Variants of a minibinder against a Bradyrhizobium DUF6538 domain-containing protein

The target is a DUF6538 domain-containing protein from Bradyrhizobium.

Target sequence: MAFHIFRRQAVYYWRRRTPRPLASVLGRPHLSMSLKTTNRAAACRVATQVNLFLDDVAMLADGADPLSRSQIETMLHAVVEKQLAKLDRVAFAAKNAPGFDVDQARRTTSGPCGHTRC

Starting binder sequence: SKKEKRRLRRRIRRLFRVIRNFFGPDSPEFIRLMKKVIKAGGKKKKPRKALKRYFKKVFPEGKTDDFLVKKISRFVKKDPKEFERLFEGFFLQ

Backbone model:
């Protein structure tokens, strides 16, 4: 699975070729944005949701109900924020659960997603 | 035709996935408002306006509520029985 992420100054970014149905509205050949995380596993999880969302929106877009560039960009940024907040809630609950293993959590949260796996 | 119906079902499922991803599709309020739009055949302004207010409450940025309600209305109008069947399967099961 291609996640379309890359790392710049420790922070993960997402970049994809603009889907054809959105090309005229967005006016550029590629879309990119910060995933606002230094953790590769989190970046892969967020990017997966961003990619699925973009594909669905592209398939729904048509001339009868056009989306603006501002709407598409706002929705994409919101996907990132919602997915990061979801990951933070799961991490917080795991840390505070009875029997929480701090060393095990560090291995799972700080361990990089392998370049061939996320 | 069978091909057109399959394409419509796929587009409806994609719409539902977009909504689920953003708007908390399991809320009783969302379910009630969607049922009213479906019952009205996607045609009446009052149920559509109420659903717009819900989407705007959940995601206030941009005019995503307009886009989503327009798509919902169009798909309901095109095949109300199939839209209702897919809605029940996706959100009520």

All structures and outcomes here are computed predictions rather than measurements.

The first variant carries E61L, in a binder loop where the glutamate rests against target T74. Predicted affinity is essentially unchanged, and the starting design is retained. The leucine only grazes T74, and binder F59 loses its contact with that residue, so a more hydrophobic side chain brings no extra packing.

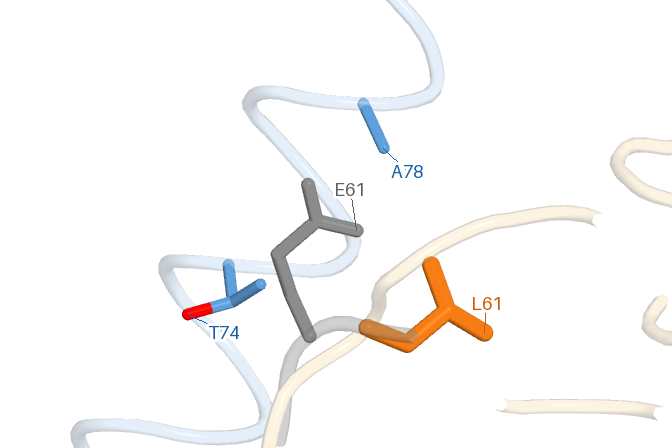
E61L near target T74 and A78, with the old side chain in gray, the new one in orange and target residues in blue. Here and below, any dashes link polar atoms that lie close in one sampled model; the text follows the consensus of the predictions, so the two can differ.

K70M replaces a lysine in binder helix 4 that just reaches target D65. Predicted affinity holds level, and the edit is not kept. Methionine lies against target D65 and P66, and binder R74 gains a salt bridge to target D62, while binder K71 stops packing against D65. These changes may offset one another.

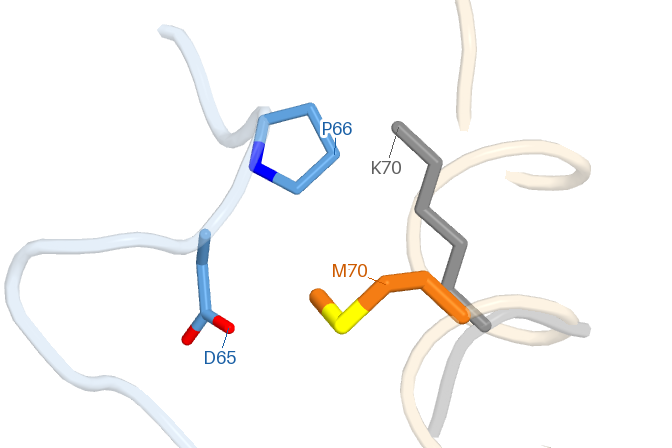
K70M beside target D65 and P66.

E61S puts a small polar residue in place of the loop glutamate that contacts target T74. There is no appreciable change in predicted affinity, so the glutamate stays. Like leucine, serine hardly meets T74, suggesting that the original contact contributes little.

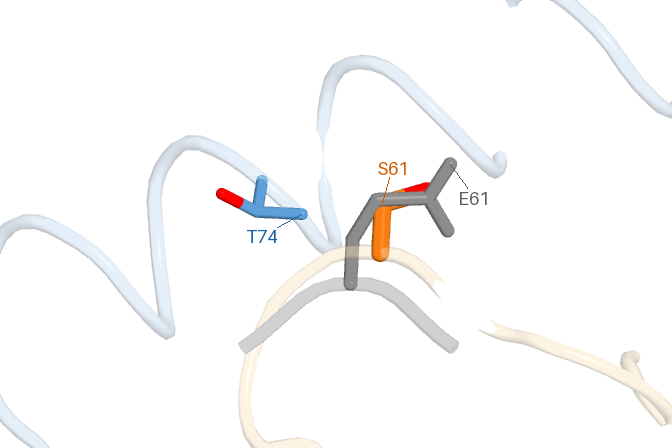
E61S beside target T74.

K78E reverses the charge of a helix 4 residue that has no persistent contact with the target. Predicted affinity stays about the same, and the edit is set aside. The glutamate finds no steady partner either, and binder E61 slips off target T74 at no evident cost.

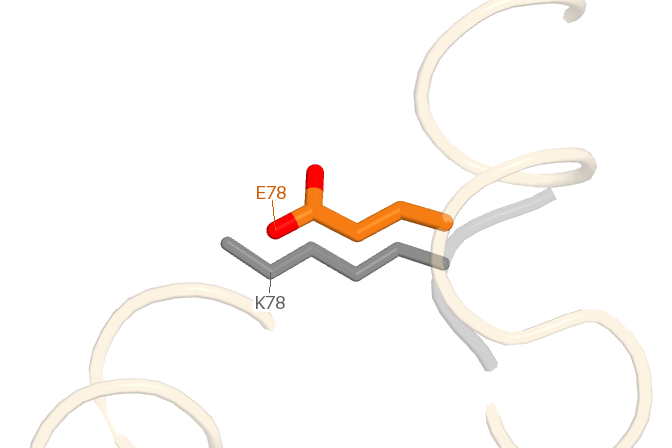
K78E, with no target residue near enough to draw.

R11F changes an arginine in binder helix 1 that forms a salt bridge with target D62 and a hydrogen bond to the backbone of target L60. Predicted affinity falls sharply. The variant cannot be placed reliably on the target, so its contacts are unknown. Phenylalanine can make neither polar interaction, and its rigid ring may fit too poorly to compensate.

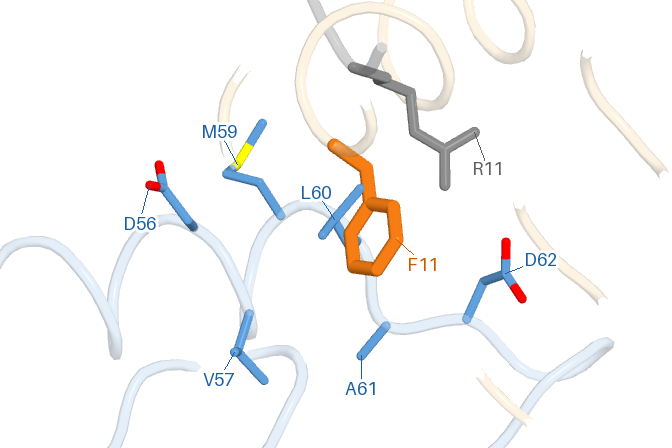
R11F laid onto the earlier design's pose, with target D56, M59, L60 and D62.

R11I substitutes a branched aliphatic side chain for the same arginine, the partner of target D62 and the L60 backbone. Predicted affinity rises, making this the best design so far. Isoleucine packs against target M59 and L60, and binder V18 gains target V57, although binder T64 and K71 lose packing against target M75 and D65, respectively. A compact hydrophobic group probably suits this patch well enough to outweigh the lost polar bonds, where the larger ring does not.

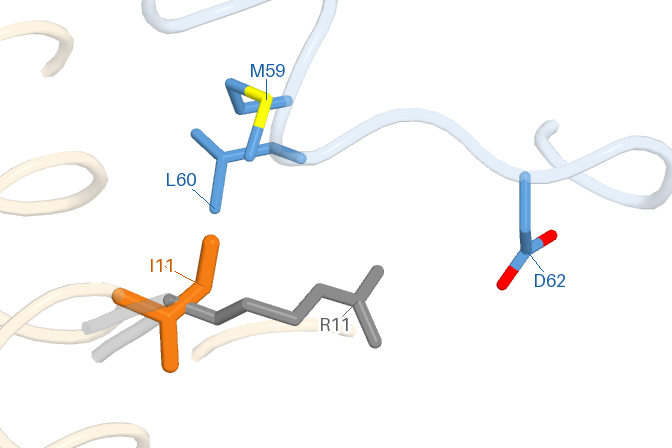
R11I with target M59, L60 and D62.

With I11 carried forward, F67L alters a helix 4 phenylalanine that lies against target L60, D65 and L67. A large fall in predicted affinity follows. The new leucine reaches only target L67. Binder I11 also loses target L60 and binder V18 loses target V57, though binder T64 regains target M75. The ring appears to span a surface that leucine cannot cover, and may help seat helix 1.

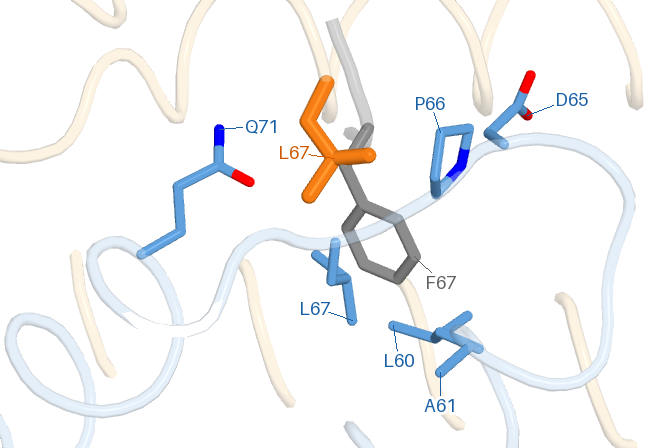
F67L with target L60, D65, P66 and L67.

F67I places isoleucine at that site, where the ring meets target L60, D65 and L67. Predicted affinity again falls steeply, and no dependable bound arrangement emerges. As with leucine, hydrophobicity alone seems insufficient without the reach and flat face of phenylalanine.

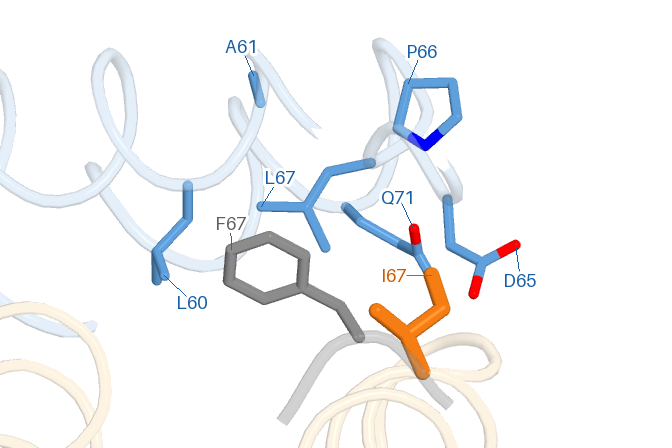
F67I with target L60, D65, P66 and L67.

F22E introduces a carboxylate in helix 1, where phenylalanine contacts target F53, M75, A78 and V79. Predicted affinity falls by a wide margin. Glutamate retains F53 and M75 and adds a backbone hydrogen bond with target K82, but loses A78 and V79. The likely cost is reduced packing together with a charge held against a nonpolar surface.

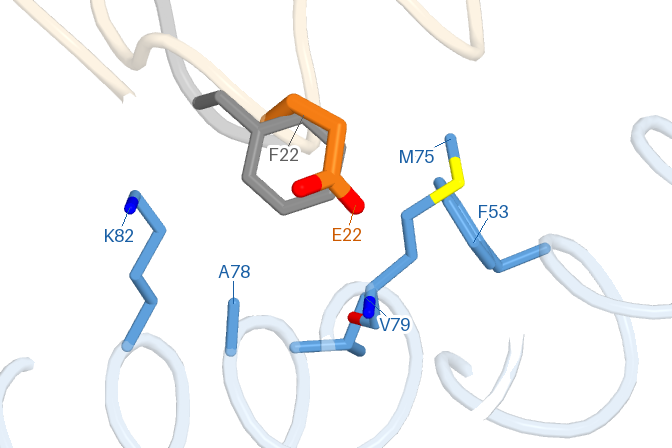
F22E among target F53, M75, A78, V79 and K82.

In L15P, proline replaces a helix 1 leucine that sits against target L60. The variant shows a large fall in predicted affinity, and its position on the target is uncertain. Proline lacks the amide hydrogen needed for helical hydrogen bonding, so it may distort a helix that supplies much of the interface.

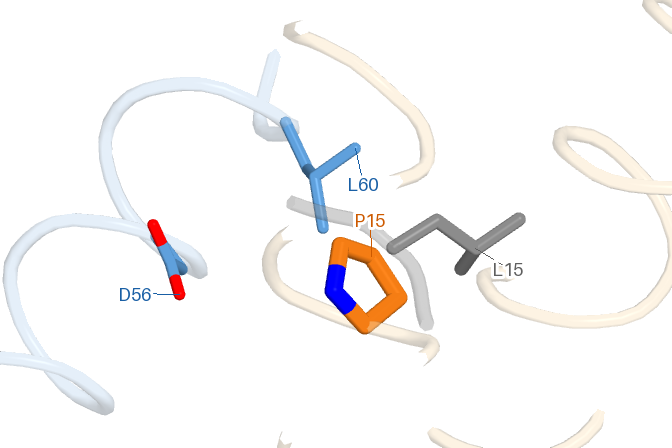
L15P laid onto the earlier design's pose, with target D56 and L60.

R14K exchanges one positive residue for another in helix 1, where arginine packs against target D56 and M59 and forms a salt bridge with D56. Predicted affinity falls markedly. Lysine keeps all these contacts, and the only loss is a backbone hydrogen bond between binder K63 and target Q71. The contacts do not explain so large an effect.

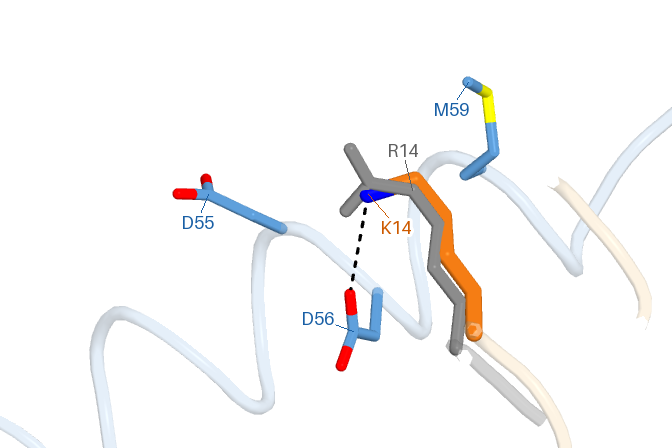
R14K with target D55, D56 and M59.

F22S puts serine in place of the ring that touches target F53, M75, A78 and V79. Predicted affinity falls. Serine makes only glancing contact with F53, leaving the patch largely uncovered. The penalty is milder than with glutamate, plausibly because packing is lost without a charge being introduced.

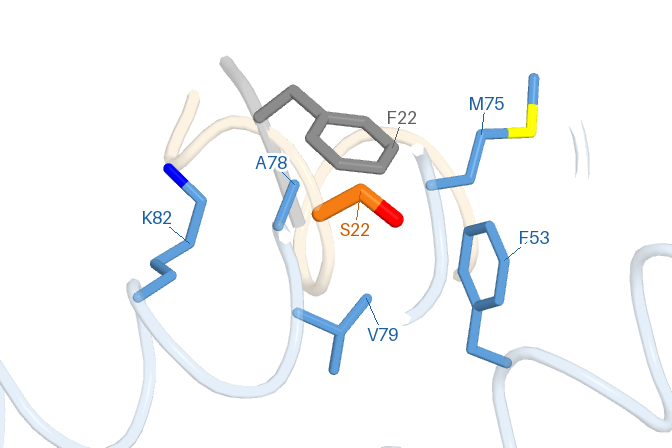
F22S among target F53, M75, A78, V79 and K82.

N21M changes the neighbouring binder asparagine, which contacts target V79. Predicted affinity rises, and the edit joins R11I in the best design so far. Methionine keeps V79, extends to target F53 and makes a backbone hydrogen bond with target K82. Its flexible, nonpolar side chain probably covers more of the hydrophobic surface already used by binder F22.

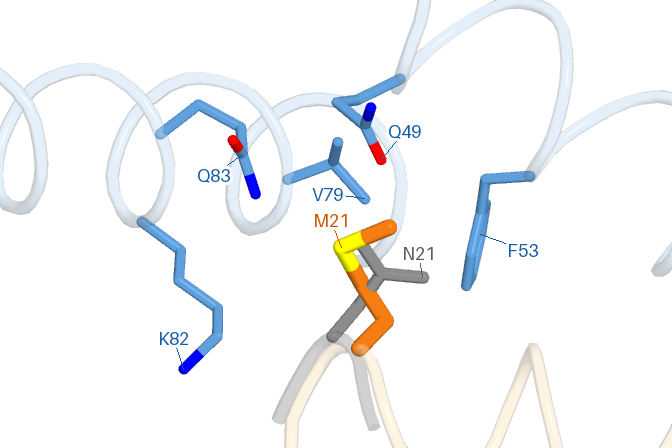
N21M with target Q49, F53, V79, K82 and Q83.

T64I replaces a helix 4 threonine that, in the best design so far, is hydrogen bonded to target Q71. The result is a rise in predicted affinity, and this edit is also carried forward. Isoleucine nestles against target Q71, T74 and M75, while binder M21 loses its hydrogen bond with target K82. Both side chains are beta-branched, and the broader packing of isoleucine seems worth more here than the threonine hydroxyl.

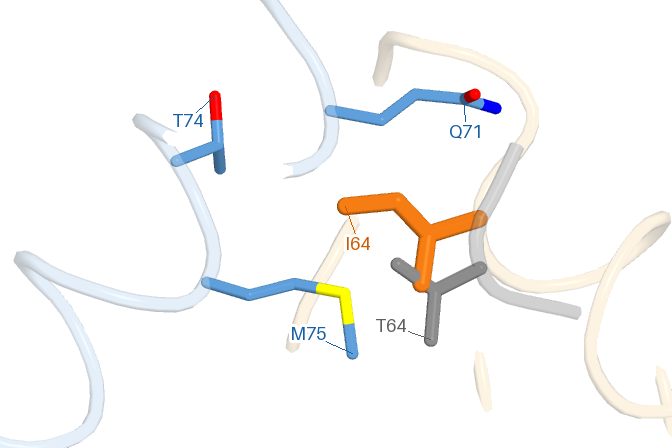
T64I with target Q71, T74 and M75.

F22L swaps the ring contacting target F53, M75, A78 and V79 for an aliphatic side chain. Predicted affinity is about level, and phenylalanine is retained. Leucine holds F53 and M75 and forms a backbone hydrogen bond with target K82, while binder I64 loses target T74. Glutamate makes the same contacts yet fares far worse, which suggests that nonpolar character matters here more than aromaticity.

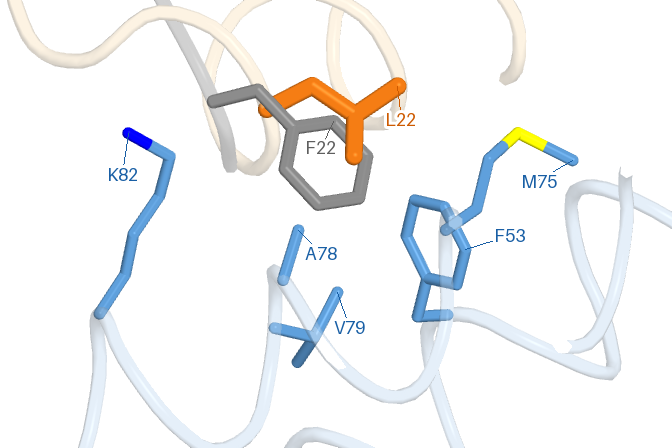
F22L among target F53, M75, A78, V79 and K82.

F59D alters a binder loop phenylalanine that rests on target T74, M75 and A78. Predicted affinity falls. Aspartate trades that packing for a salt bridge to target K82, which binder F22 now also touches, and binder G62 and I64 both lose target Q71. The ion pair apparently cannot replace a ring that holds the loop against the target helix.

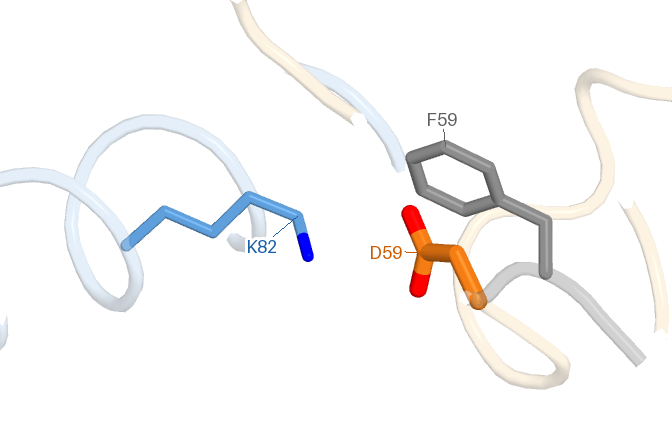
F59D with target K82, the old binder laid onto the new pose.

F67R brings a positive charge to the binder site that contacts target L60, D65 and L67. Predicted affinity falls greatly, and the modelled complex is too uncertain to assign contacts. Despite the nearby aspartate, arginine fares like leucine and isoleucine, consistent with a need for a broad nonpolar ring.

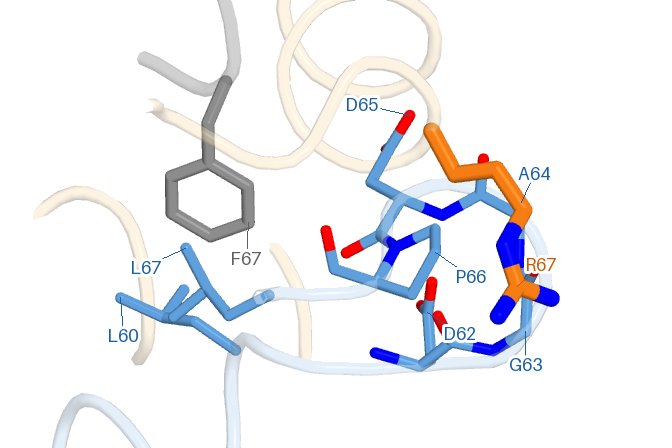
R67 of the F67R variant laid onto the earlier design's pose, with target L60, D62, D65 and L67.

R74Y replaces a helix 4 arginine that forms a salt bridge with target D65. Predicted affinity barely moves, and the edit is not adopted. Tyrosine has no lasting target contact, binder F67 loses D65, and binder F22 gains a backbone hydrogen bond with target K82. The salt bridge appears dispensable, perhaps because binder K71 also pairs with D65.

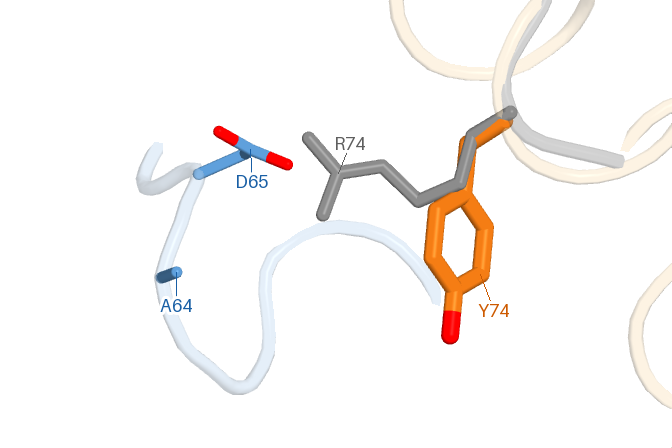
R74Y beside target A64 and D65.

The best design overall combines R11I, N21M and T64I. Its predicted affinity is far above that of the start, and its interface is modelled with confidence.

Final binder sequence: SKKEKRRLRRIIRRLFRVIRMFFGPDSPEFIRLMKKVIKAGGKKKKPRKALKRYFKKVFPEGKIDDFLVKKISRFVKKDPKEFERLFEGFFLQ

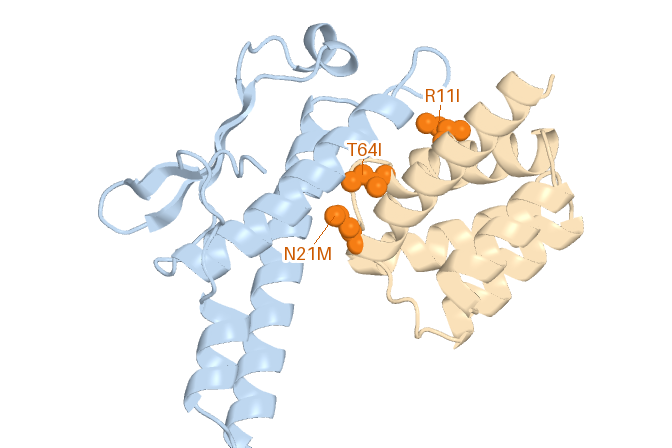
The final complex, with the target in pale blue, the binder in pale orange and side chains that differ from the start as orange spheres.

The predictions favor a binder that covers the target's nonpolar surfaces with well-fitted hydrophobic side chains. Around target M59 and L60, this means a compact isoleucine at binder position 11, supported by L15 and V18, and phenylalanine at 67. Across target F53 and the helix running from Q71 to K82, it means methionine at binder position 21, phenylalanine or leucine at 22, phenylalanine at 59 and isoleucine at 64. Positive residues border this packing: binder R14 and R17 pair with target D56, with arginine strongly preferred to lysine at 14, and binder K71 pairs with target D62 and D65. The roles of binder R17, V18 and K71 rest on modelled contacts alone, while positions 61, 70, 74 and 78 tolerate the edits tried. The predictions disfavor phenylalanine at 11, proline at 15, acidic residues at 22 or 59, serine at 22, and aliphatic or positively charged replacements for the ring at 67.